Substitutions in a minibinder against a sigma-70 family sigma factor

The target was a sigma-70 family RNA polymerase sigma factor from Paenibacillus larvae, possibly a single domain of that protein.

Target sequence: MSIGYNPHLGYEDQIIPAYEKMVHSVARKYRSCIGAGLDYDDLVSVGMIGLIQAFRNYDPDRLNRKVSSFSTYAFNMIKWSIQRFFGG

Starting binder sequence: MKKYDPNSPEYKARAAEGARKAIREFEEVYKNEPESKEIVKKAEEALDSGSEEKRKEFVKFIDEVYLKGGYNLLLIVFKNLFLRLFRRYFN

Here is the predicted structure of the unmutated complex.
């Protein structure tokens, strides 16, 4: 597997850590959904997967519309990743 | 709030469900990447068997893939999530 690079954002290892606080912010909103066998760290991990997917898929030119910032795109991807994992 | 017994079948079943969901998420994200099928296979073998030997084979293989790429943060996130859920299932 290769180093993650997005021409609009840069390298994965440099960009992803800058958004860890956003993952926690979103994960805290879903803390009440934690049941048996899962905990807060699992929410963070699932949110991190969503963030990394957002990084890899972010292309403001391809969307051909007002996809504003990576922050907005990432926030939605993190939320959807957590919802999908716990909502079924 | 409800207090969960970590030894209960419900707790362990939910941890196993979570582990299989984590494997499916990884598989979807990495479906077009080399070695992703082998990572999924080793994670499933570890989970299905409950074998510490199989868990170590999974970790060794992920670490080898990571070293070849030298950087892949998603592999580390997946490894840590899987191992947390695995530990709860085989508590």
């Amino acid at each position: 597997m290769s180093i993650g690079y997005n021409p609009h954002l840069g390298y994965e290892d440099q960009i992803i850590p800058a958004y860890e606080k956003m993952v926690h912010s979103v994960a805290r909103k879903y803390r009440s959904c934690i049941g048996a066998g899962l905990d807060y760290d699992d929410l963070v991990s699932v949110g991190m997967i969503g963030l990394i997917q957002a990084f890899r898929n972010y292309d403001p030119d391809r969307l051909n519309r007002k996809v504003s910032s990576f922050s907005t795109y990432a926030f939605n991807m993190i939320k959807w990743s957590i919802q999908r994992f716990f909502g079924g | 709030m409800k207090k969960y017994d970590p030894n209960s079948p419900e707790y362990k079943a939910r941890a196993a469900e979570g582990a299989r969901k984590a494997i499916r998420e990884f598989e979807e994200v990495y479906k077009n990447e080399p070695e992703s099928k082998e990572i999924v296979k080793k994670a499933e073998e570890a989970l299905d068997s409950g074998s510490e030997e199989k868990r170590k084979e999974f970790v060794k293989f992920i670490d080898e893939v990571y070293l070849k790429g030298g950087y892949n943060l998603l592999l580390i996130v997946f490894k840590n999530l899987f191992l947390r859920l695995f530990r709860r299932y085989f508590n």

All structures and binding effects described here were predicted by computation, and none was measured.

The first design, L75->R in the binder's helix 4, was computed to be strongly unfavorable relative to the parent, meaning the best design so far, here the starting binder. L75 had made no consistent contact with the target, whereas the arginine lay against the target's M1. That contact does not explain the penalty. The leucine may have supported the binder's own fold, a job poorly suited to a charged side chain.

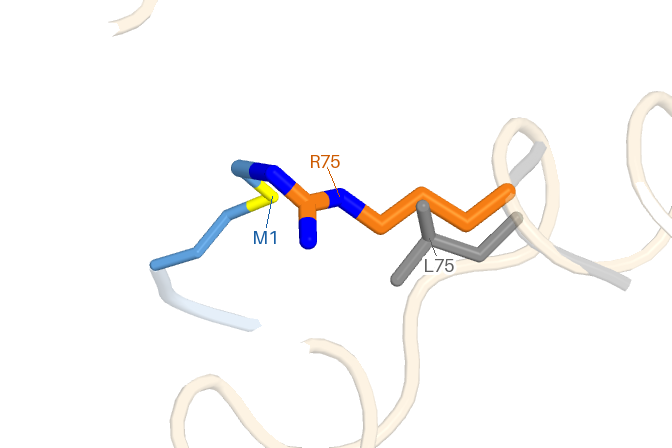
L75->R near the target's M1, with the old side chain in gray, the new one in orange and target residues in blue. Dashes in these pictures mark polar contacts in a single prediction; the discussion ignores those that don't recur across predictions.

L85->Y, also in helix 4, was computed to be strongly unfavorable. The leucine had only grazed the target's G37, L38 and D42, yet with tyrosine the complex could not be modelled with confidence. A lightly contacting residue can still occupy a tight space, and the rigid ring may not have fitted there.

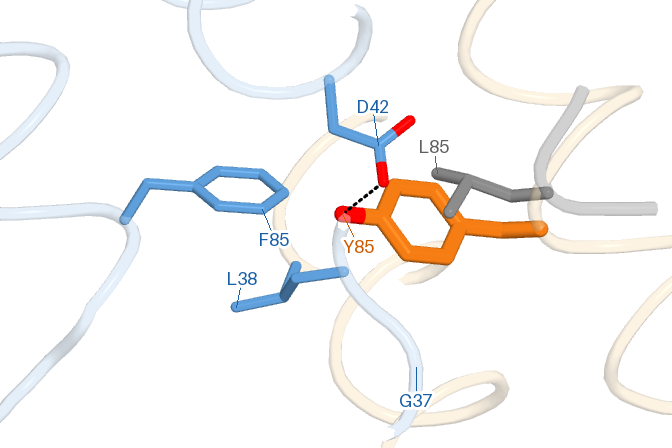
L85->Y with the target's G37, L38, D42 and F85.

For R88->Y, near the binder's C-terminus, the computed effect was unfavorable. The arginine had formed salt bridges with the target's D39 and D42, and had rested on G37 while hydrogen bonding to its backbone. Tyrosine held no lasting contact, suggesting that a large neutral ring was a poor partner for this acidic patch. Elsewhere, the binder's Y30 stopped packing against the target's R56.

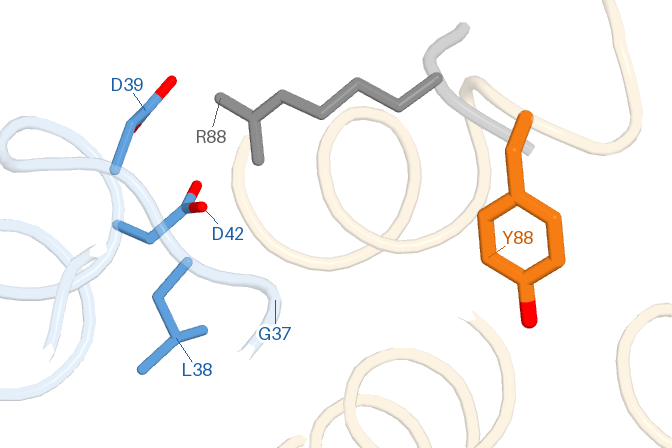
R88->Y with the target's G37, L38, D39 and D42.

One turn earlier in helix 4, R84->F was computed to be unfavorable. The binder's R84 had made a salt bridge with the target's D42, hydrogen bonded to S45 and the backbone of D41, and packed against D41. Phenylalanine, with neither a charge nor a side-chain hydrogen bond donor, kept none of this, which probably accounts for the cost. The packing of binder Y30 on target R56 was again lost.

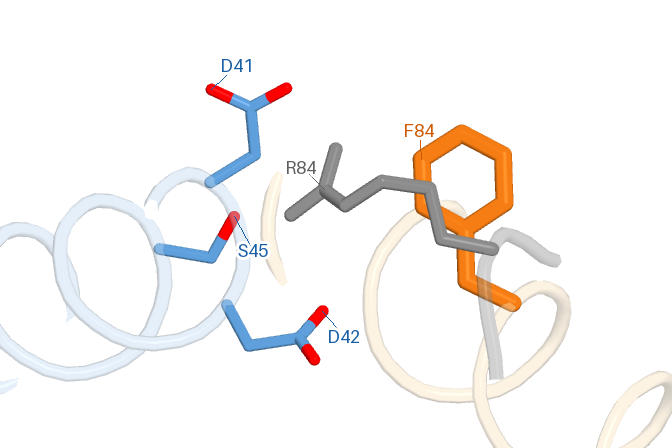
R84->F with the target's D41, D42 and S45.

In the binder's helix 1, F26->L was computed to be strongly unfavorable. F26 had no persistent contact with the target, but the leucine design gave no reliable binding arrangement. Lost contacts therefore cannot explain the result. One possibility is that the ring filled space between the binder's helices and held them in position.

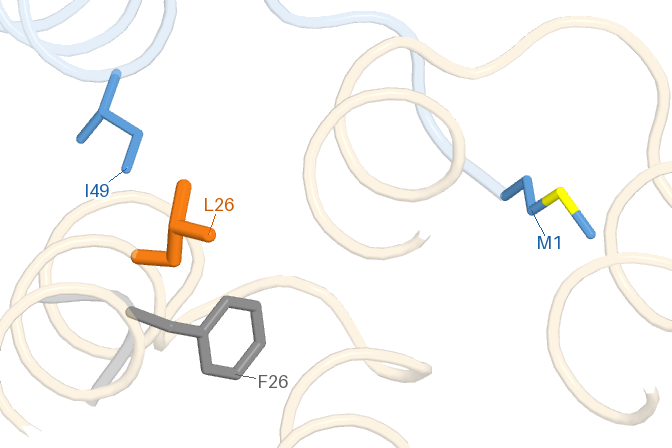
F26->L with the target's M1 and I49.

The computed effect of R88->M was unfavorable. Methionine packed against the target's G37 and L38 but could not reproduce the arginine's salt bridges or backbone hydrogen bond. The binder's R84 gained a salt bridge with the target's D39 while losing its hold on D41, and the binder's R14 left the target's A36. Nonpolar packing seemed an inadequate replacement in these polar surroundings.

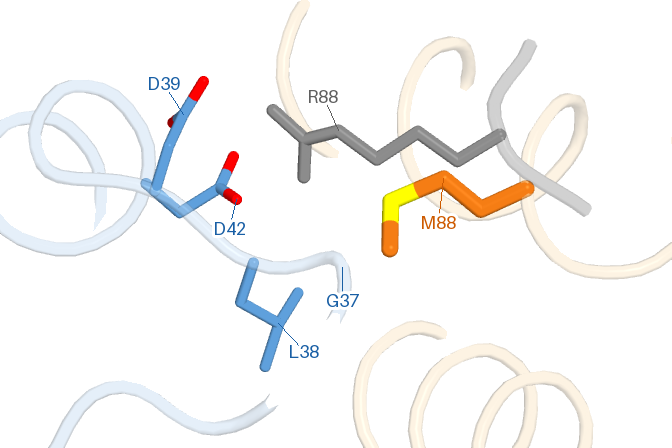
R88->M with the target's G37, L38, D39 and D42.

L74->F was computed to be about neutral, and the parent was retained. From helix 4, leucine and phenylalanine both packed against the target's I49 and I52, so this hydrophobic patch appeared to accept either shape. The binder's R14 also gained contact with the target's L38 and a hydrogen bond to the F86 backbone, and binder E25 hydrogen bonded to target Q53. These additions brought no clear predicted benefit.

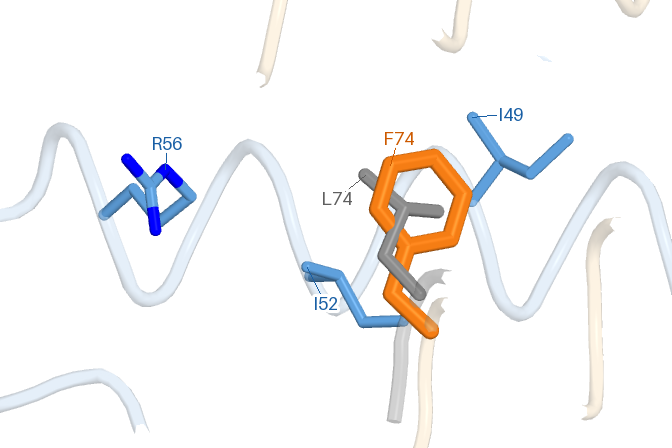
L74->F with the target's I49, I52 and R56.

With L81->N, the design was computed to be strongly unfavorable. The leucine, in the middle of helix 4, had lain against the target's D42 and S45, and the asparagine design had no dependable docked structure. Although those target residues are polar, the position probably needed a nonpolar side chain. Burying an amide is costly unless its hydrogen bonds are satisfied, and asparagine also favors helices less than leucine does.

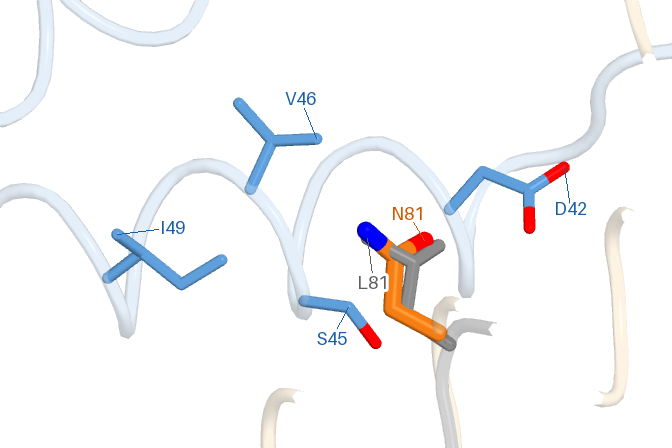
L81->N with the target's D42, S45, V46 and I49.

R88->H was computed to be roughly neutral and was not carried forward. Histidine only brushed the target's G37, D39 and D42, where arginine had bonded to them, and binder Y30 lost its packing on target R56. The salt bridges at position 88 were thus dispensable in this design, so their loss cannot fully explain the tyrosine and methionine results. A compact polar ring may simply have sat more comfortably beside the aspartates.

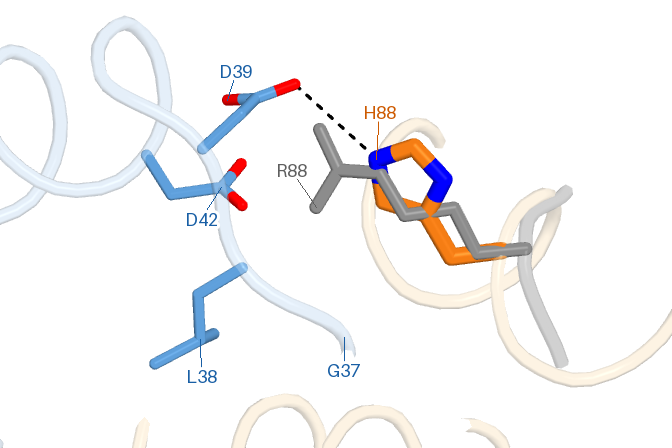
R88->H with the target's G37, L38, D39 and D42.

R84->Y was computed to be strongly unfavorable. In place of the binder arginine's network with the target's D41, D42 and S45, there was no confidently placed complex. Both aromatic replacements had now fared poorly, consistent with a need for a flexible, positively charged hydrogen bond donor. The contacts do not show why tyrosine cost more than phenylalanine.

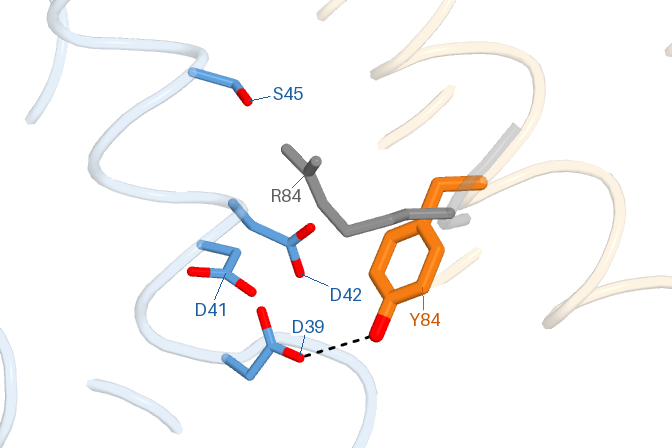
R84->Y with the target's D39, D41, D42 and S45.

Back in helix 1, A22->M was computed to be essentially neutral, leaving the parent unchanged. Alanine had just reached the target's F85, while methionine packed against both F85 and V46. Binder Y30 meanwhile lost its packing on target R56. There seemed to be room for a flexible hydrophobic chain, but filling it did not improve predicted binding.

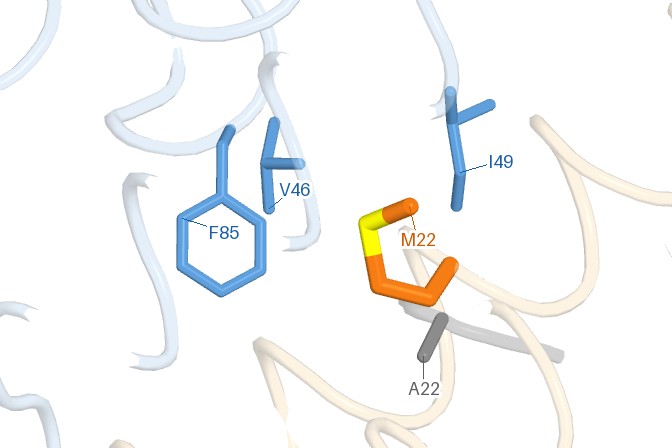
A22->M with the target's V46, I49 and F85.

For R14->Q, also in helix 1, the computed effect was neutral, and the parent again stayed. Glutamine preserved the arginine's packing against A36, in a loop of the target, and added a hydrogen bond to that residue's backbone. The positive charge was apparently unnecessary here. The new bond may have done little more than replace one with water.

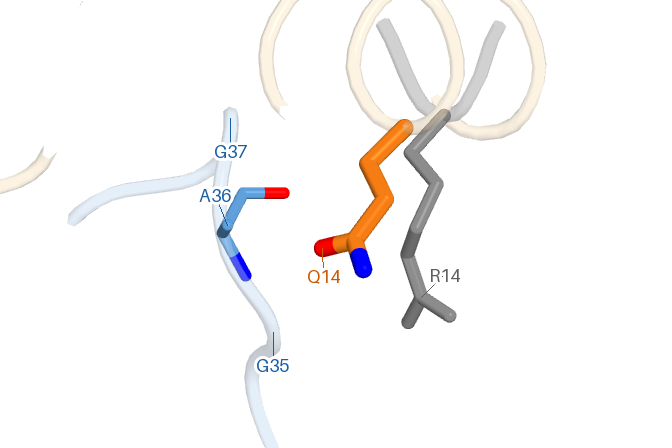
R14->Q with the target's G35, A36 and G37.

Y30->P was computed to be strongly unfavorable. The tyrosine, late in helix 1, had packed against and hydrogen bonded to the target's R56, and proline maintained no target contact. Binder K21 lost its hydrogen bond to the backbone of target F85 and binder L81 left target D42, although binder A22 settled against F85. Proline lacks the backbone NH that a helix uses, so distortion of helix 1 could explain these scattered changes.

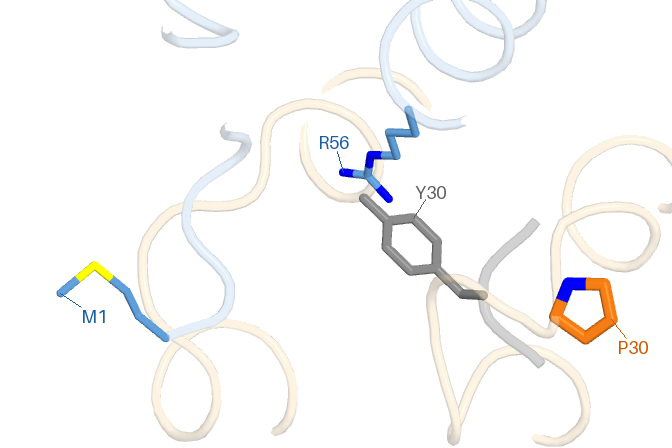
Y30->P with the target's M1 and R56.

The substitution L85->R was computed to be strongly unfavorable. Where leucine had made only glancing contacts, arginine formed a salt bridge with the target's D42, hydrogen bonded to the G37 backbone and packed against L38. Binder E25 and L81 also gained packing on target I49 and V46, respectively. This richer interface does not explain the outcome. Taken with the tyrosine result, it suggests that position 85 tolerated larger, more polar side chains poorly.

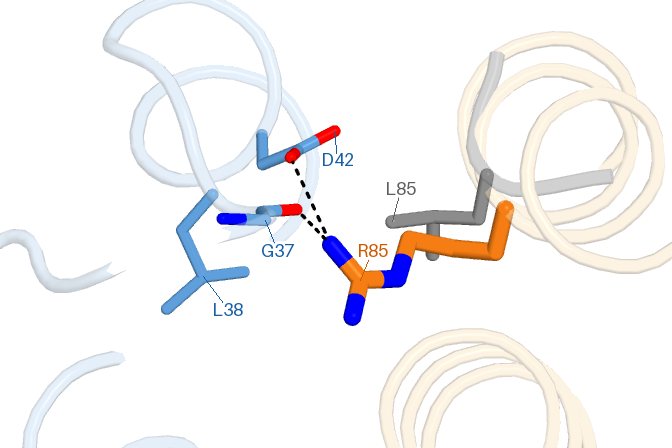
L85->R with the target's G37, L38 and D42.

A16->K, in helix 1, was computed to be favorable, and this design became the parent. Neither alanine nor lysine had a sustained contact with the target, and binder Y30 lost its packing on target R56, so the contacts offer no explanation. Lysine might have helped indirectly, through the binder's surface charge or its attraction to acidic residues on the same helix.

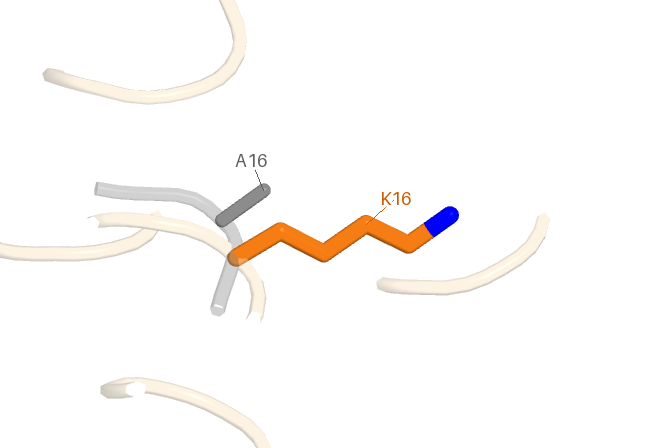
A16->K, with no target residue close enough to be drawn.

Made on the parent carrying K16, Y11->F was computed to be favorable, and the resulting design took over as parent. Both rings packed from helix 1 against the target's A36 and G37. Only the hydroxyl was removed, and it had made no steady hydrogen bond to the target. A plausible reading is that phenylalanine covered this small nonpolar surface without the cost of stripping water from a polar group.

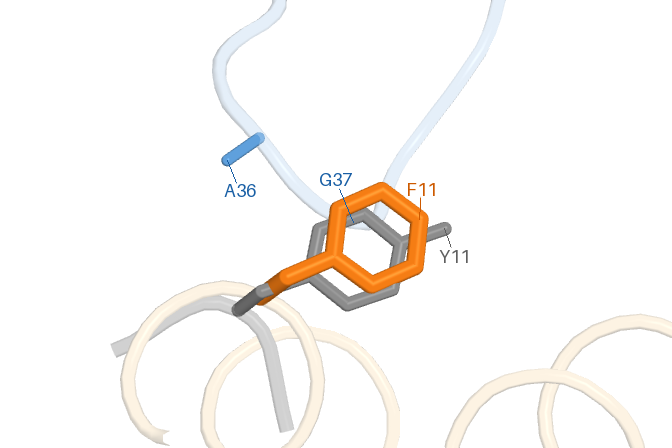
Y11->F with the target's A36 and G37.

Against the parent with F11 and K16, A22->F was computed to be strongly unfavorable. Phenylalanine extended alanine's faint contact with the target's F85 into packing on V46, I49 and F85. However, binder L73 lost contact with target I52, and a salt bridge that the parent made between binder E33 and target R56 disappeared. Since flexible methionine had been tolerated in the earlier parent, the rigid ring may have wedged the surfaces apart.

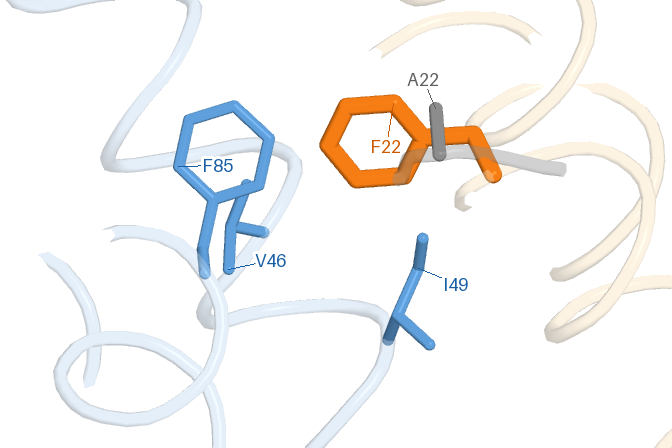
A22->F with the target's V46, I49 and F85.

V77->Q, in helix 4, was computed to be strongly unfavorable. Valine had packed against the target's S45 and M48, whereas glutamine kept only M48 and gained no hydrogen bond to the target. The salt bridge from binder E33 to target R56 was also lost. A longer, polar side chain probably fitted badly where a compact hydrophobic one had sat.

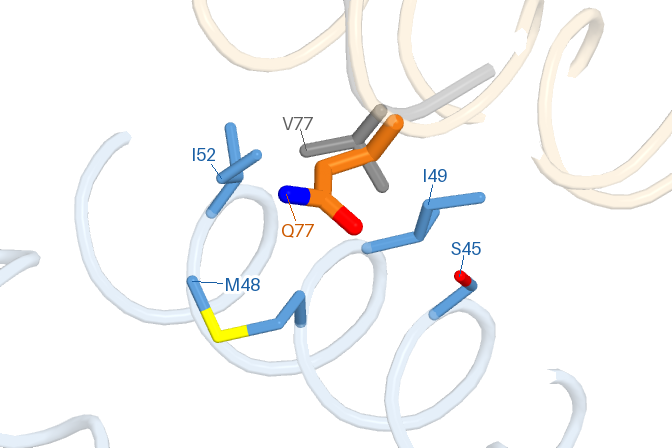
V77->Q with the target's S45, M48, I49 and I52.

The best design overall carried Y11->F + A16->K. It was computed to be favorable relative to the starting binder, and its interface was predicted with confidence.

Final binder sequence: MKKYDPNSPEFKARAKEGARKAIREFEEVYKNEPESKEIVKKAEEALDSGSEEKRKEFVKFIDEVYLKGGYNLLLIVFKNLFLRLFRRYFN

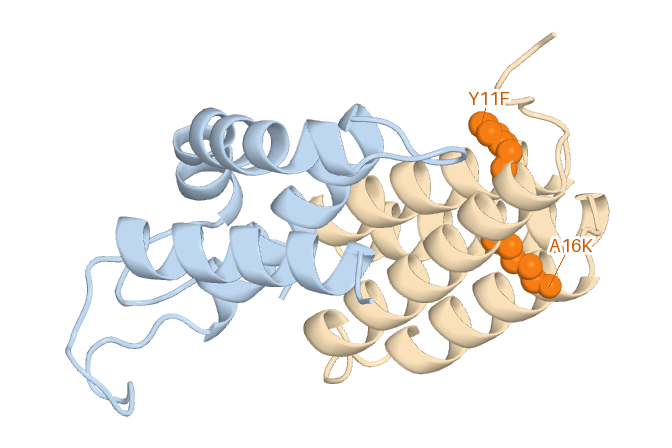
The final complex, with the target in pale blue, the binder in pale orange and the side chains changed by Y11->F + A16->K as orange spheres.

For this target, the predictions favor a hydrophobic face on the binder's helix 4. L73 covered the target's I16 and I52, L74 covered I49 and I52, V77 met S45 and M48, and L81 met D42 and S45. Position 74 also accepted phenylalanine, but polar amides at 77 and 81 were heavily penalized. Facing the target's acidic D39, D41 and D42, the predictions favor arginine over aromatic residues at binder position 84, and arginine or histidine over tyrosine or methionine at 88.

On helix 1, they favor phenylalanine at 11 against the target's A36 and G37, arginine or glutamine at 14, lysine at 16 away from the interface, and alanine or methionine at 22. Binder K21 against target F85, and salt bridges from binder E25 and E33 to target R84 and R56, also belonged to the final interface, though those positions were not varied.

The predictions argue against a rigid ring at binder position 22, proline at 30, and the replacements tried for F26, L75 and L85, hydrophobic residues that mattered despite little or no target contact. They favor preserving this fit over adding contacts, since neither favorable substitution gave its side chain a new partner on the target.